Side-chain replacements in a minibinder against a bacterial Dabb family protein

An arginine stood out on one strand of the target, a bacterial Dabb family protein. With its long stem and flat, positively charged tip, arginine can pack against a hydrophobic group, donate hydrogen bonds and pair with an acid, and this one did all of these with the starting design, a helical minibinder of 89 residues. Every structure and every effect on binding described here was predicted by computation, not measured.

Target sequence: MIKHVVFIKIKGAASDDEKLQDLKKLKEALDALAAQISQIKKFEVGINVSDSSSAYDLALIGEFDSKDDLETYRVHPEHKKVLDLISSIKGRTAVVDYEF

Starting binder sequence: SNLSRRQIRRIVRLVRRHRPVARRELRLVQQGRGSIARLNAAANRLLPAVEGLEQVVKQYPGNRRYRRLLAKAQTALDAADKVLIQADA

Co-folded model of the target and the binder:
């Protein structure tokens, strides 16, 4: 099985309120993927509550049966819409994919 | 907190150093001759310089030179991240 872990940071937000609204919109779009993409076995999305200088703004944790299922998710049309949303709010990512 | 003149000069120098590298690595990736790892490293170096320059612009919002440099650096970083997001997410 594959654990897909992604951290997302929004760059250069004009205000804290704008950033939070963008994060809520992103979380809503990500949460919806679990019902839209059958390869997602587990999916959790959380907005950061830490004030650490190294903190990202949002995390997602997904489980997939295989690397092939992860790739099917990655290229899925509904996921591509979320990639466009991430870009539109100046998102930046870090990723760890591991076998378990 | 306010940035000193020395800190501002360092931030500007770092943007001027790392922006061209990020642009070059992005161009190479787009041409099929690049490396996602090198683009990611370039974006990682540019990011804190851009964040510093955002603080410089907040401190001197009327300075057109700082605002123009920030806009160019943000454009380069956002373009790199758009490619990196597709590889990561």
């Amino acid at each position: 099985m594959i654990k897909h872990v992604v951290f997302i940071k929004i760059k250069g937000a004009a205000s804290d309120d704008e950033k939070l609204q963008d994060l809520k919109k992103l979380k809503e779009a990500l949460d919806a993927l679990a019902a839209q993409i059958s390869q997602i076995k587990k999916f959790e999305v959380g907005i950061n509550v830490s004030d650490s200088s190294s903190a990202y703004d949002l995390a997602l944790i997904g489980e997939f049966d295989s690397k092939d299922d992860l790739e099917t998710y990655r290229v899925h049309p509904e996921h591509k819409k979320v990639l466009d949303l991430i870009s539109s709010i100046k998102g930046r990512t870090a990723v760890v994919d591991y076998e378990f | 907190s306010n940035l000193s003149r020395r800190q501002i000069r360092r931030i500007v120098r770092l943007v001027r150093r790392h922006r061209p590298v990020a642009r070059r690595e992005l161009r190479l990736v787009q041409q099929g001759r690049g490396s996602i790892a090198r683009l990611n490293a370039a974006a990682n170096r540019l990011l804190p310089a851009v964040e510093g320059l955002e603080q410089v612009v907040k401190q001197y919002p009327g300075n057109r030179r700082y605002r123009r440099l920030l806009a160019k650096a943000q454009t380069a970083l956002d373009a790199a991240d758009k490619v990196l997001i597709q590889a990561d997410a």

That arginine was the target's Arg92, and it shared the site with Lys9, Lys11 and Lys90. From the binder's second helix, Asn44 hydrogen-bonded to Arg92, Leu47 lay against Lys11 and Arg92, and Glu51 formed a salt bridge with Lys9. From the third helix, Leu77 touched Lys11, Asp78 paired with Lys11 and Lys90, and Asp81 paired with Lys11 and Arg92. Farther along, binder Ile85 rested on target Ile86 and Gly91, binder Asp88 hydrogen-bonded to target Thr93 and touched Val95, and the backbone of binder Ala89 hydrogen-bonded to target His4 and His79.

Each variant carried a single replacement in the binder and was compared with the parent, meaning the best design up to that point.

The first variant changed aspartate 78 to glutamate and ranked lower than the parent. Aspartate had bridged the target's Lys11 and Lys90, whereas glutamate held only Lys90. Since the charge was unchanged, the extra methylene group probably carried the carboxylate away from the spot where it could serve both lysines.

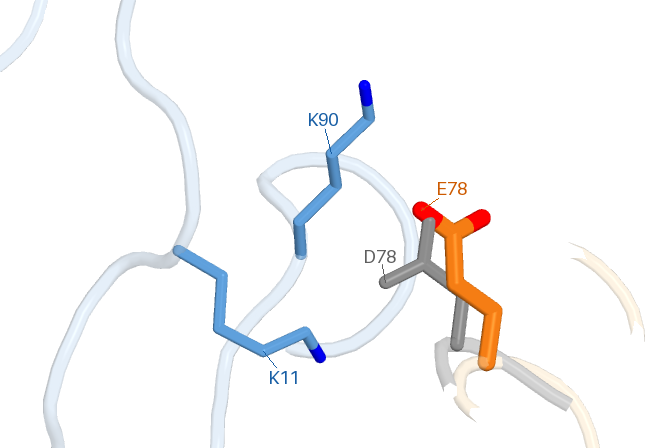
Aspartate 78 to glutamate near target Lys11 and Lys90, with the old side chain in gray, the new one in orange and the target's residues in blue. The close-ups each come from a single predicted structure, whose polar contacts are dashed; the text goes by what most predictions agree on, which may be fewer bonds.

Changing glutamate 51 to leucine gave a predicted loss. The salt bridge to the target's Lys9 disappeared, and leucine found no lasting contact in its place. A charge pair had apparently been given up for nothing in return.

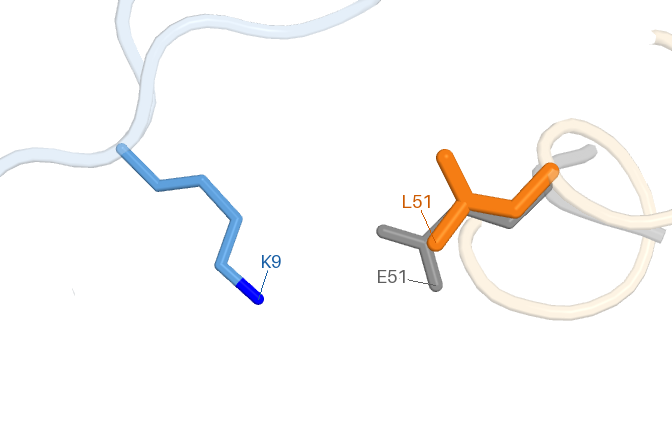
Glutamate 51 to leucine, shown with target Lys9.

Leucine 77 to isoleucine left the ranking about where it was. Both side chains lay against the target's Lys11, which suggested that this contact tolerated a different branching pattern at the same size. The parent kept its leucine.

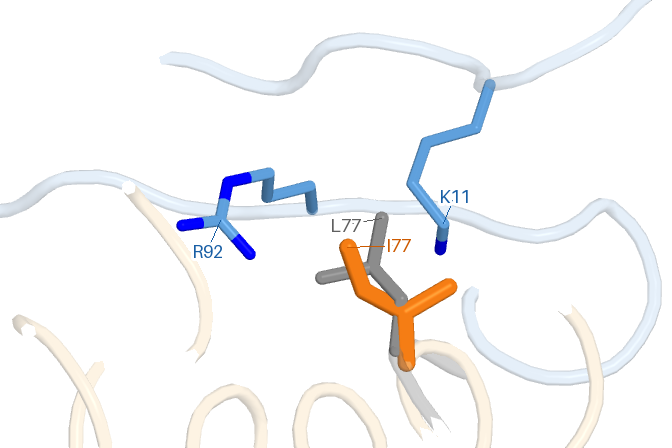
Leucine 77 to isoleucine beside target Lys11 and Arg92.

The variant with glutamate 51 to arginine was expected to be a weaker binder. Arginine gave up the salt bridge to target Lys9 and instead leaned on target Lys11, hydrogen-bonding to its backbone, while binder Asp81 also gained packing against that lysine. The new contacts did not make up the difference, plausibly because a positive charge now stood among the target's lysines where a negative one had been.

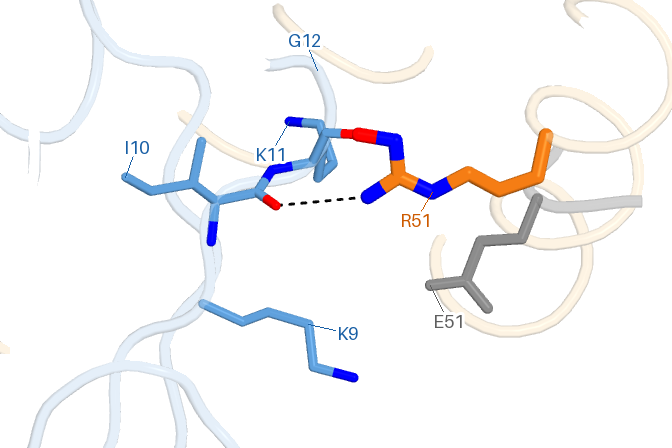
Glutamate 51 to arginine, with the target's stretch from Lys9 to Gly12.

Aspartate 81 to lysine brought a large predicted loss. The aspartate had paired with the target's Lys11 and Arg92, but the variant could not be placed on the target with confidence, so its contacts were unknown. Repulsion between the new lysine and those positive side chains was a likely cause.

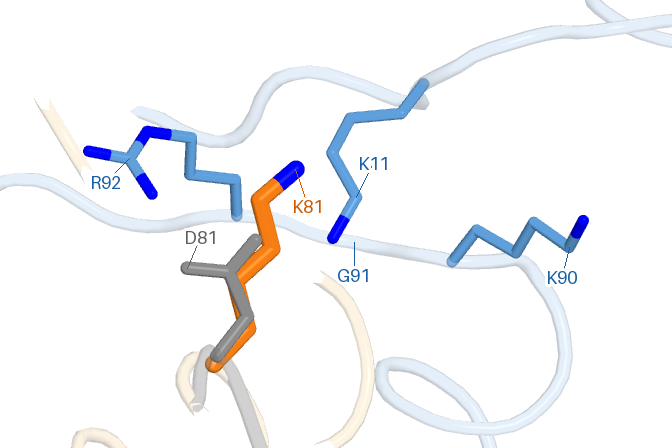
Aspartate 81 to lysine, with the variant laid onto the parent's pose near target Lys11, Lys90 and Arg92.

With aspartate 78 to glycine, the design ranked lower. Having no side chain, glycine lost the salt bridges to target Lys11 and Lys90 and made no persistent contact of its own. Glycine also tends to destabilize helices, which may have added to the cost.

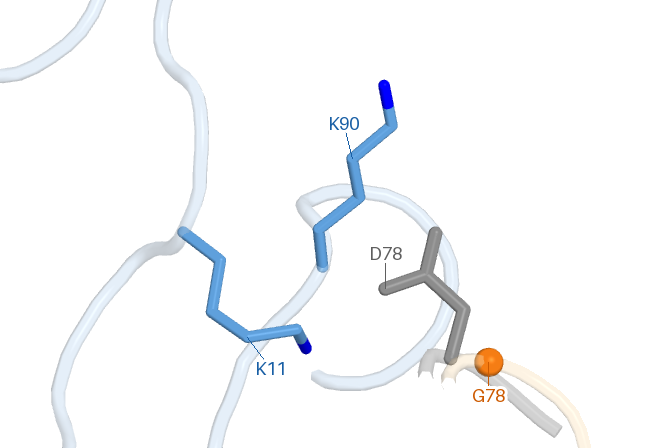
Aspartate 78 to glycine, shown with target Lys11 and Lys90.

Alanine 87 to glutamine made no clear difference to the prediction and was not kept. Either residue only grazed the target's Arg74. Binder Ile85 picked up a contact with target Ser87, but position 87 of the binder seemed too peripheral for the longer side chain to matter.

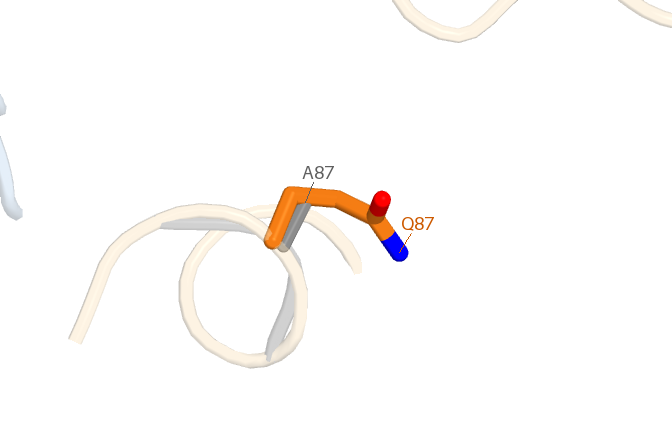
Alanine 87 to glutamine, with no target residue near enough to be drawn.

Changing leucine 84 to tyrosine sent the design far lower in the ranking. Tyrosine, like leucine, scarcely reached the target's Thr93, yet binder Asp88 lost its hydrogen bond to that threonine. The bulky ring may have disturbed the end of the helix, although the contacts did not account for so large a drop.

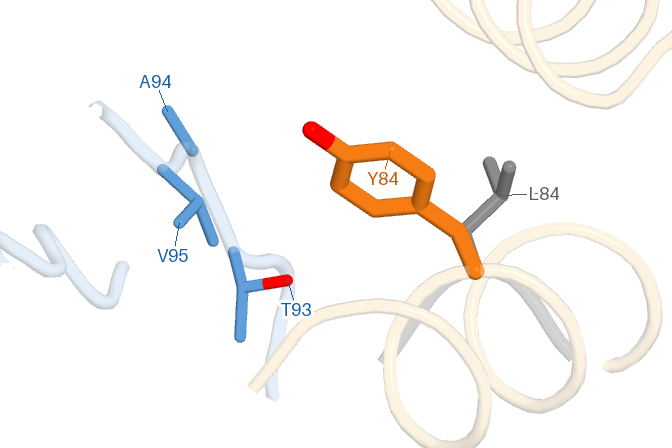
Leucine 84 to tyrosine near target Thr93, Ala94 and Val95.

Aspartate 78 to leucine was expected to make a much weaker binder. Leucine engaged neither Lys11 nor Lys90 of the target, and the effect spread: binder Leu77 lost its packing on Lys11, binder Asp81 lost its salt bridge to it, and the lysine paired with binder Glu51 instead. Asp78 thus appeared to help hold Lys11 where neighboring binder residues could use it.

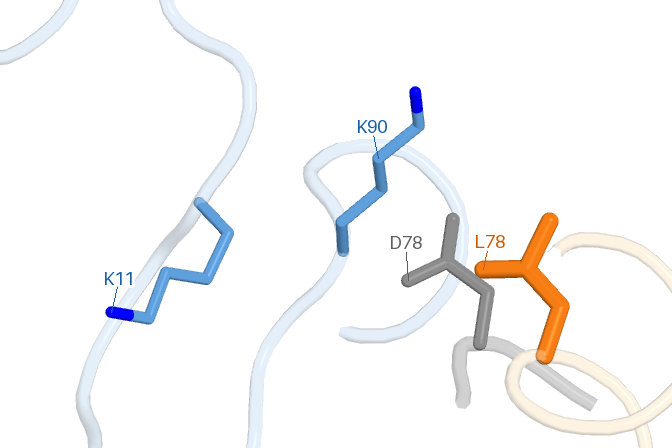
Aspartate 78 to leucine, with target Lys11 and Lys90.

A large predicted loss followed the replacement of isoleucine 85 to histidine. Isoleucine had nestled against the target's Ile86 and Gly91. Histidine lay against target Arg92 and Thr93 instead and hydrogen-bonded to the Thr93 backbone, while binder Asp88 lost its own bond to Thr93. A polar ring was probably a poor substitute for an aliphatic side chain on this nonpolar patch, even with a new hydrogen bond.

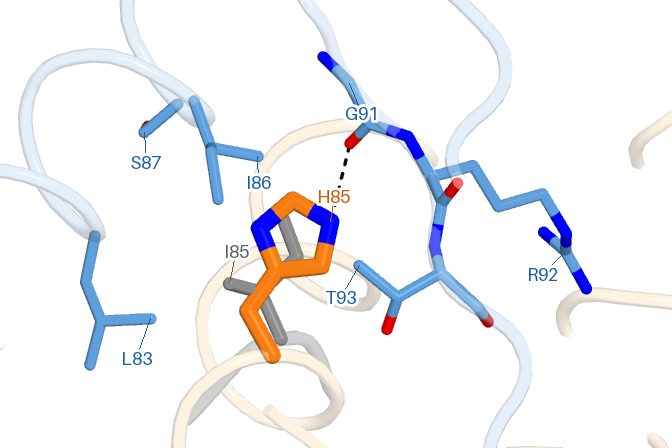
Isoleucine 85 to histidine among target Leu83, Ile86, Ser87, Gly91, Arg92 and Thr93.

The variant carrying lysine 82 to asparagine ranked level with the parent. Lysine had only brushed the target's Ser87, whereas asparagine formed a hydrogen bond to it. Such a bond often gains little because it replaces bonds to water, which may have been the case here. The starting design remained the parent.

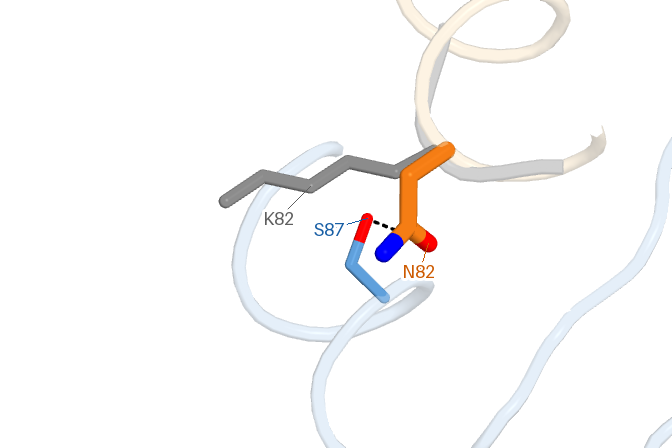
Lysine 82 to asparagine beside target Ser87.

Leucine 47 to phenylalanine produced a predicted gain. Leucine had touched the target's Lys11 and Arg92, and the ring kept those contacts while extending to Lys9. Lysine and arginine have long hydrocarbon stems, and a broad aromatic face probably covered them more fully. The gain came despite the loss of hydrogen bonds from binder Asp88 to target Thr93 and from binder Ala89 to target His79. This variant became the parent.

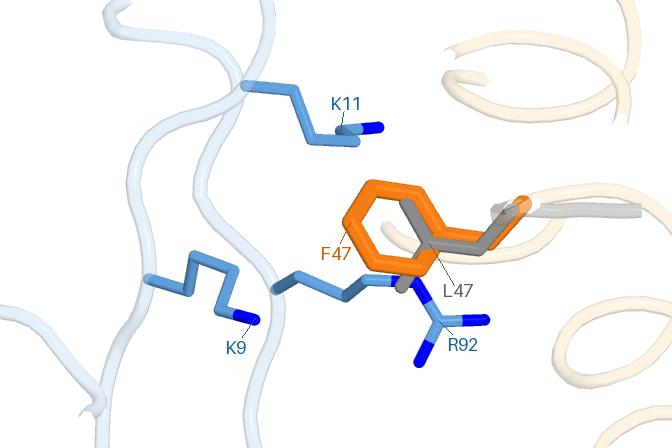
Leucine 47 to phenylalanine, with target Lys9, Lys11 and Arg92.

On the Phe47 parent, aspartate 78 to glutamine ranked far lower. The neutral amide still touched target Lys90 but could form no salt bridge. Target Lys11 lost its packing with binder Leu77 and its bridge to Asp81, pairing with binder Glu54 instead, and binder Ile85 lost contact with target Leu83. The bond from binder Ala89 to target His79 returned, but polarity without charge seemed insufficient at position 78.

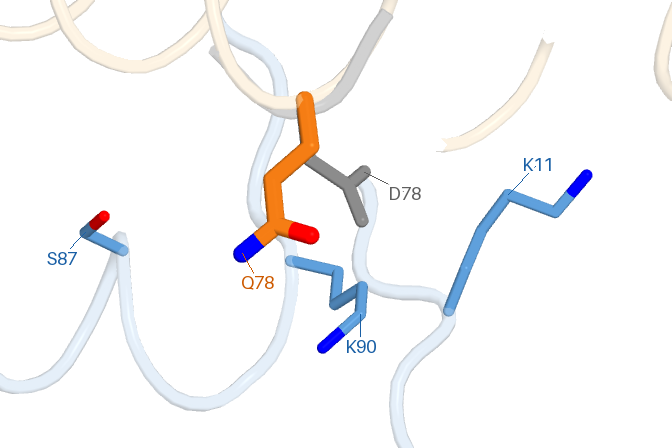
Aspartate 78 to glutamine near target Lys11, Ser87 and Lys90.

Aspartate 78 to glutamate, repeated on this parent, gave a large predicted loss. As before, glutamate paired with target Lys90 alone. This time target Lys11 also left binder Leu77 and Asp81 for Glu54, and the regained bond from binder Ala89 to target His79 did not compensate. The result supported the inference that length mattered here as well as charge.

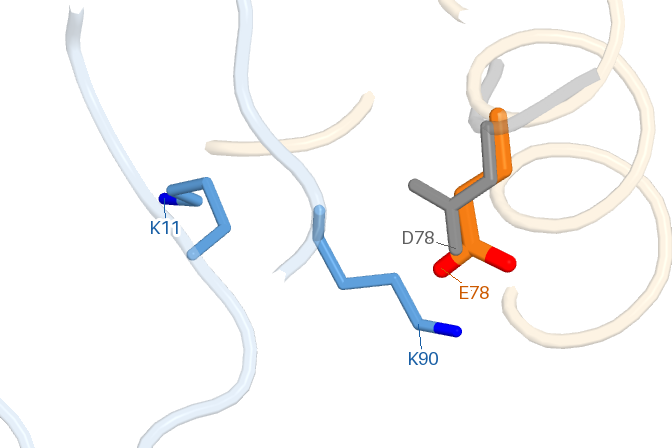
Aspartate 78 to glutamate in the Phe47 parent, with target Lys11 and Lys90.

Changing aspartate 88 to leucine gave a design expected to be a stronger binder. Aspartate, which in this parent no longer hydrogen-bonded to target Thr93, had simply rested against target Val95. Leucine kept that contact with a hydrocarbon side chain, presumably a better match for valine. Elsewhere, binder Ile85 gained packing on target Gly91, and binder Asp78 lost its packing on target Lys90 while keeping the salt bridge. The new parent carried both Phe47 and Leu88.

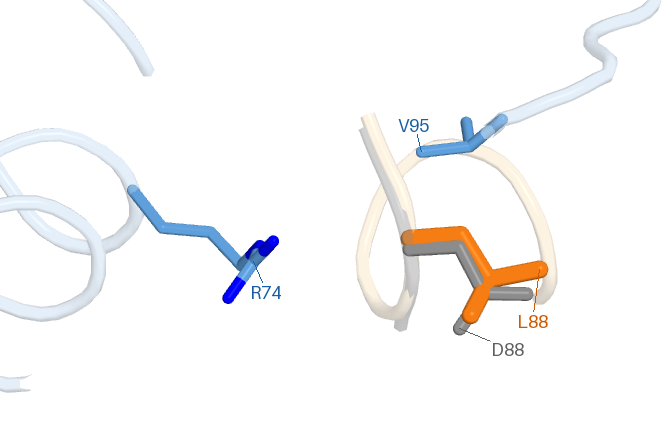
Aspartate 88 to leucine beside target Arg74 and Val95.

Aspartate 81 to tyrosine was predicted to be roughly neutral and was not carried forward. Tyrosine still lay against target Arg92 but gave up the salt bridges to it and to Lys11. Binder Asn44 lost its bond to Arg92, and binder Leu77 and Asp78 lost their hold on Lys11. Meanwhile, binder Glu51 paired with target Lys9 and Lys11, and binder Glu54 with Lys11. These new pairs may have offset the losses, so that a similar rank concealed a rearranged interface.

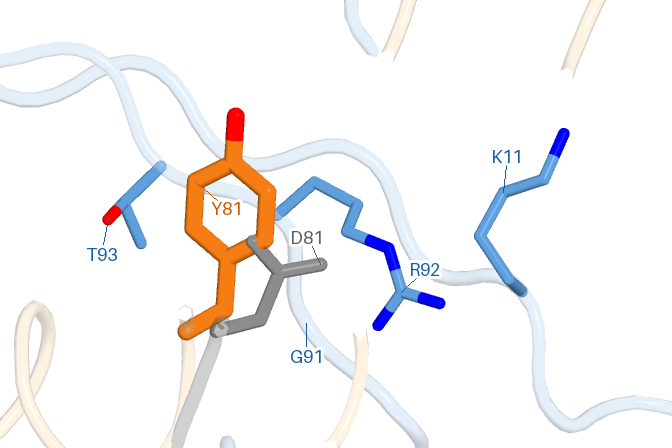
Aspartate 81 to tyrosine, with target Lys11, Gly91, Arg92 and Thr93.

Returning phenylalanine 47 to leucine caused a predicted loss. The smaller side chain kept touching target Lys11 and Arg92 but no longer reached Lys9, and binder Ile85 came away from target Gly91. Although binder Glu51 recovered its salt bridge to Lys9, the ring had now been favored with either aspartate or leucine at position 88.

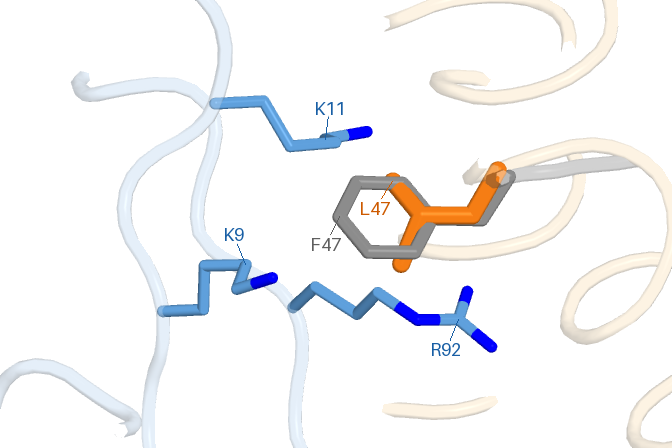
Phenylalanine 47 to leucine, shown with target Lys9, Lys11 and Arg92.

The variant with alanine 43 to isoleucine ranked lower. Both residues made only glancing contact with the target's Arg92, and the contacts offered no explanation for the result.

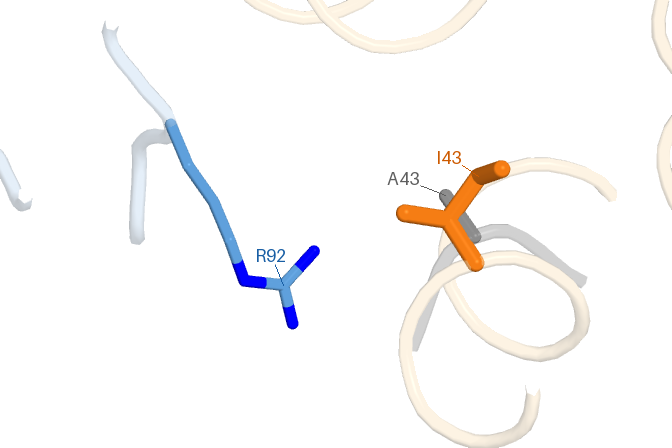
Alanine 43 to isoleucine near target Arg92.

Leucine 77 to phenylalanine was expected to weaken binding greatly. Leucine had rested against the target's Lys11, while the variant yielded no reliable model of the complex. Given that isoleucine had been tolerated in the starting design, the ring may have been too large for this position.

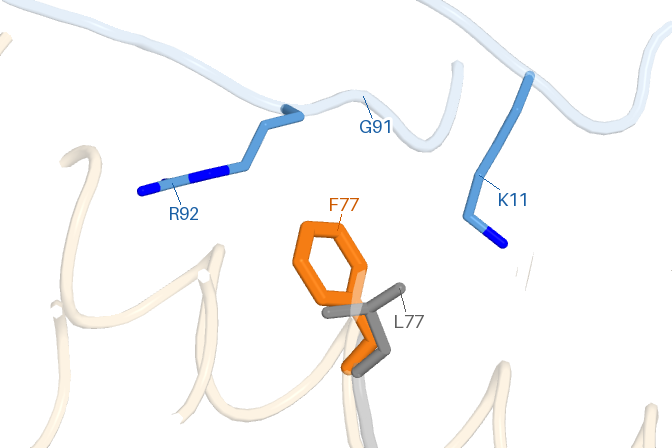
Leucine 77 to phenylalanine, with target Lys11, Gly91 and Arg92.

The best design overall combined leucine 47 to phenylalanine with aspartate 88 to leucine. It ranked far higher than the starting design, and its interface was predicted with confidence.

Final binder sequence: SNLSRRQIRRIVRLVRRHRPVARRELRLVQQGRGSIARLNAAANRLFPAVEGLEQVVKQYPGNRRYRRLLAKAQTALDAADKVLIQALA

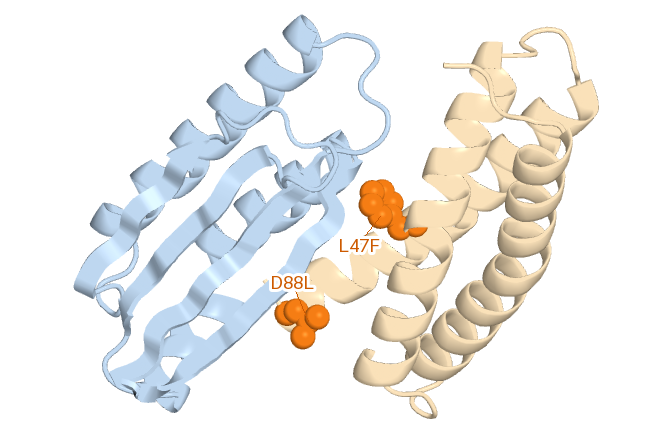
The whole final complex, with the target in pale blue, the binder in pale orange and the side chains that differ from the start as orange spheres.

Taken together, the predictions favored a binder that met the charged tips of the target's lysines and arginine with acids and covered their stems with hydrophobic side chains. The clearest preference was for aspartate at binder position 78, between target Lys11 and Lys90, where glutamate, glutamine, leucine and glycine all ranked lower. Binder Asp81 paired with target Lys11 and Arg92, though tyrosine was tolerated there. Phenylalanine was preferred at position 47, across target Lys9, Lys11 and Arg92, and a medium-sized aliphatic residue at position 77. Glutamate was favored at position 51 in the starting design, although its salt bridge was absent from the final model.

Toward the binder's C-terminus, the predictions favored aliphatic packing, with Ile85 against target Leu83, Ile86, Gly91 and Thr93, and Leu88 against target Val95. Binder Asn44, Gln86 and Ala89 completed the interface by contacting target Arg92, Leu83 and His4, respectively, but were never varied. The changes to avoid, by these predictions, were a positive charge at binder position 51 or 81, loss of the short acid at 78, histidine at 85, and bulkier side chains at 43, 77 or 84.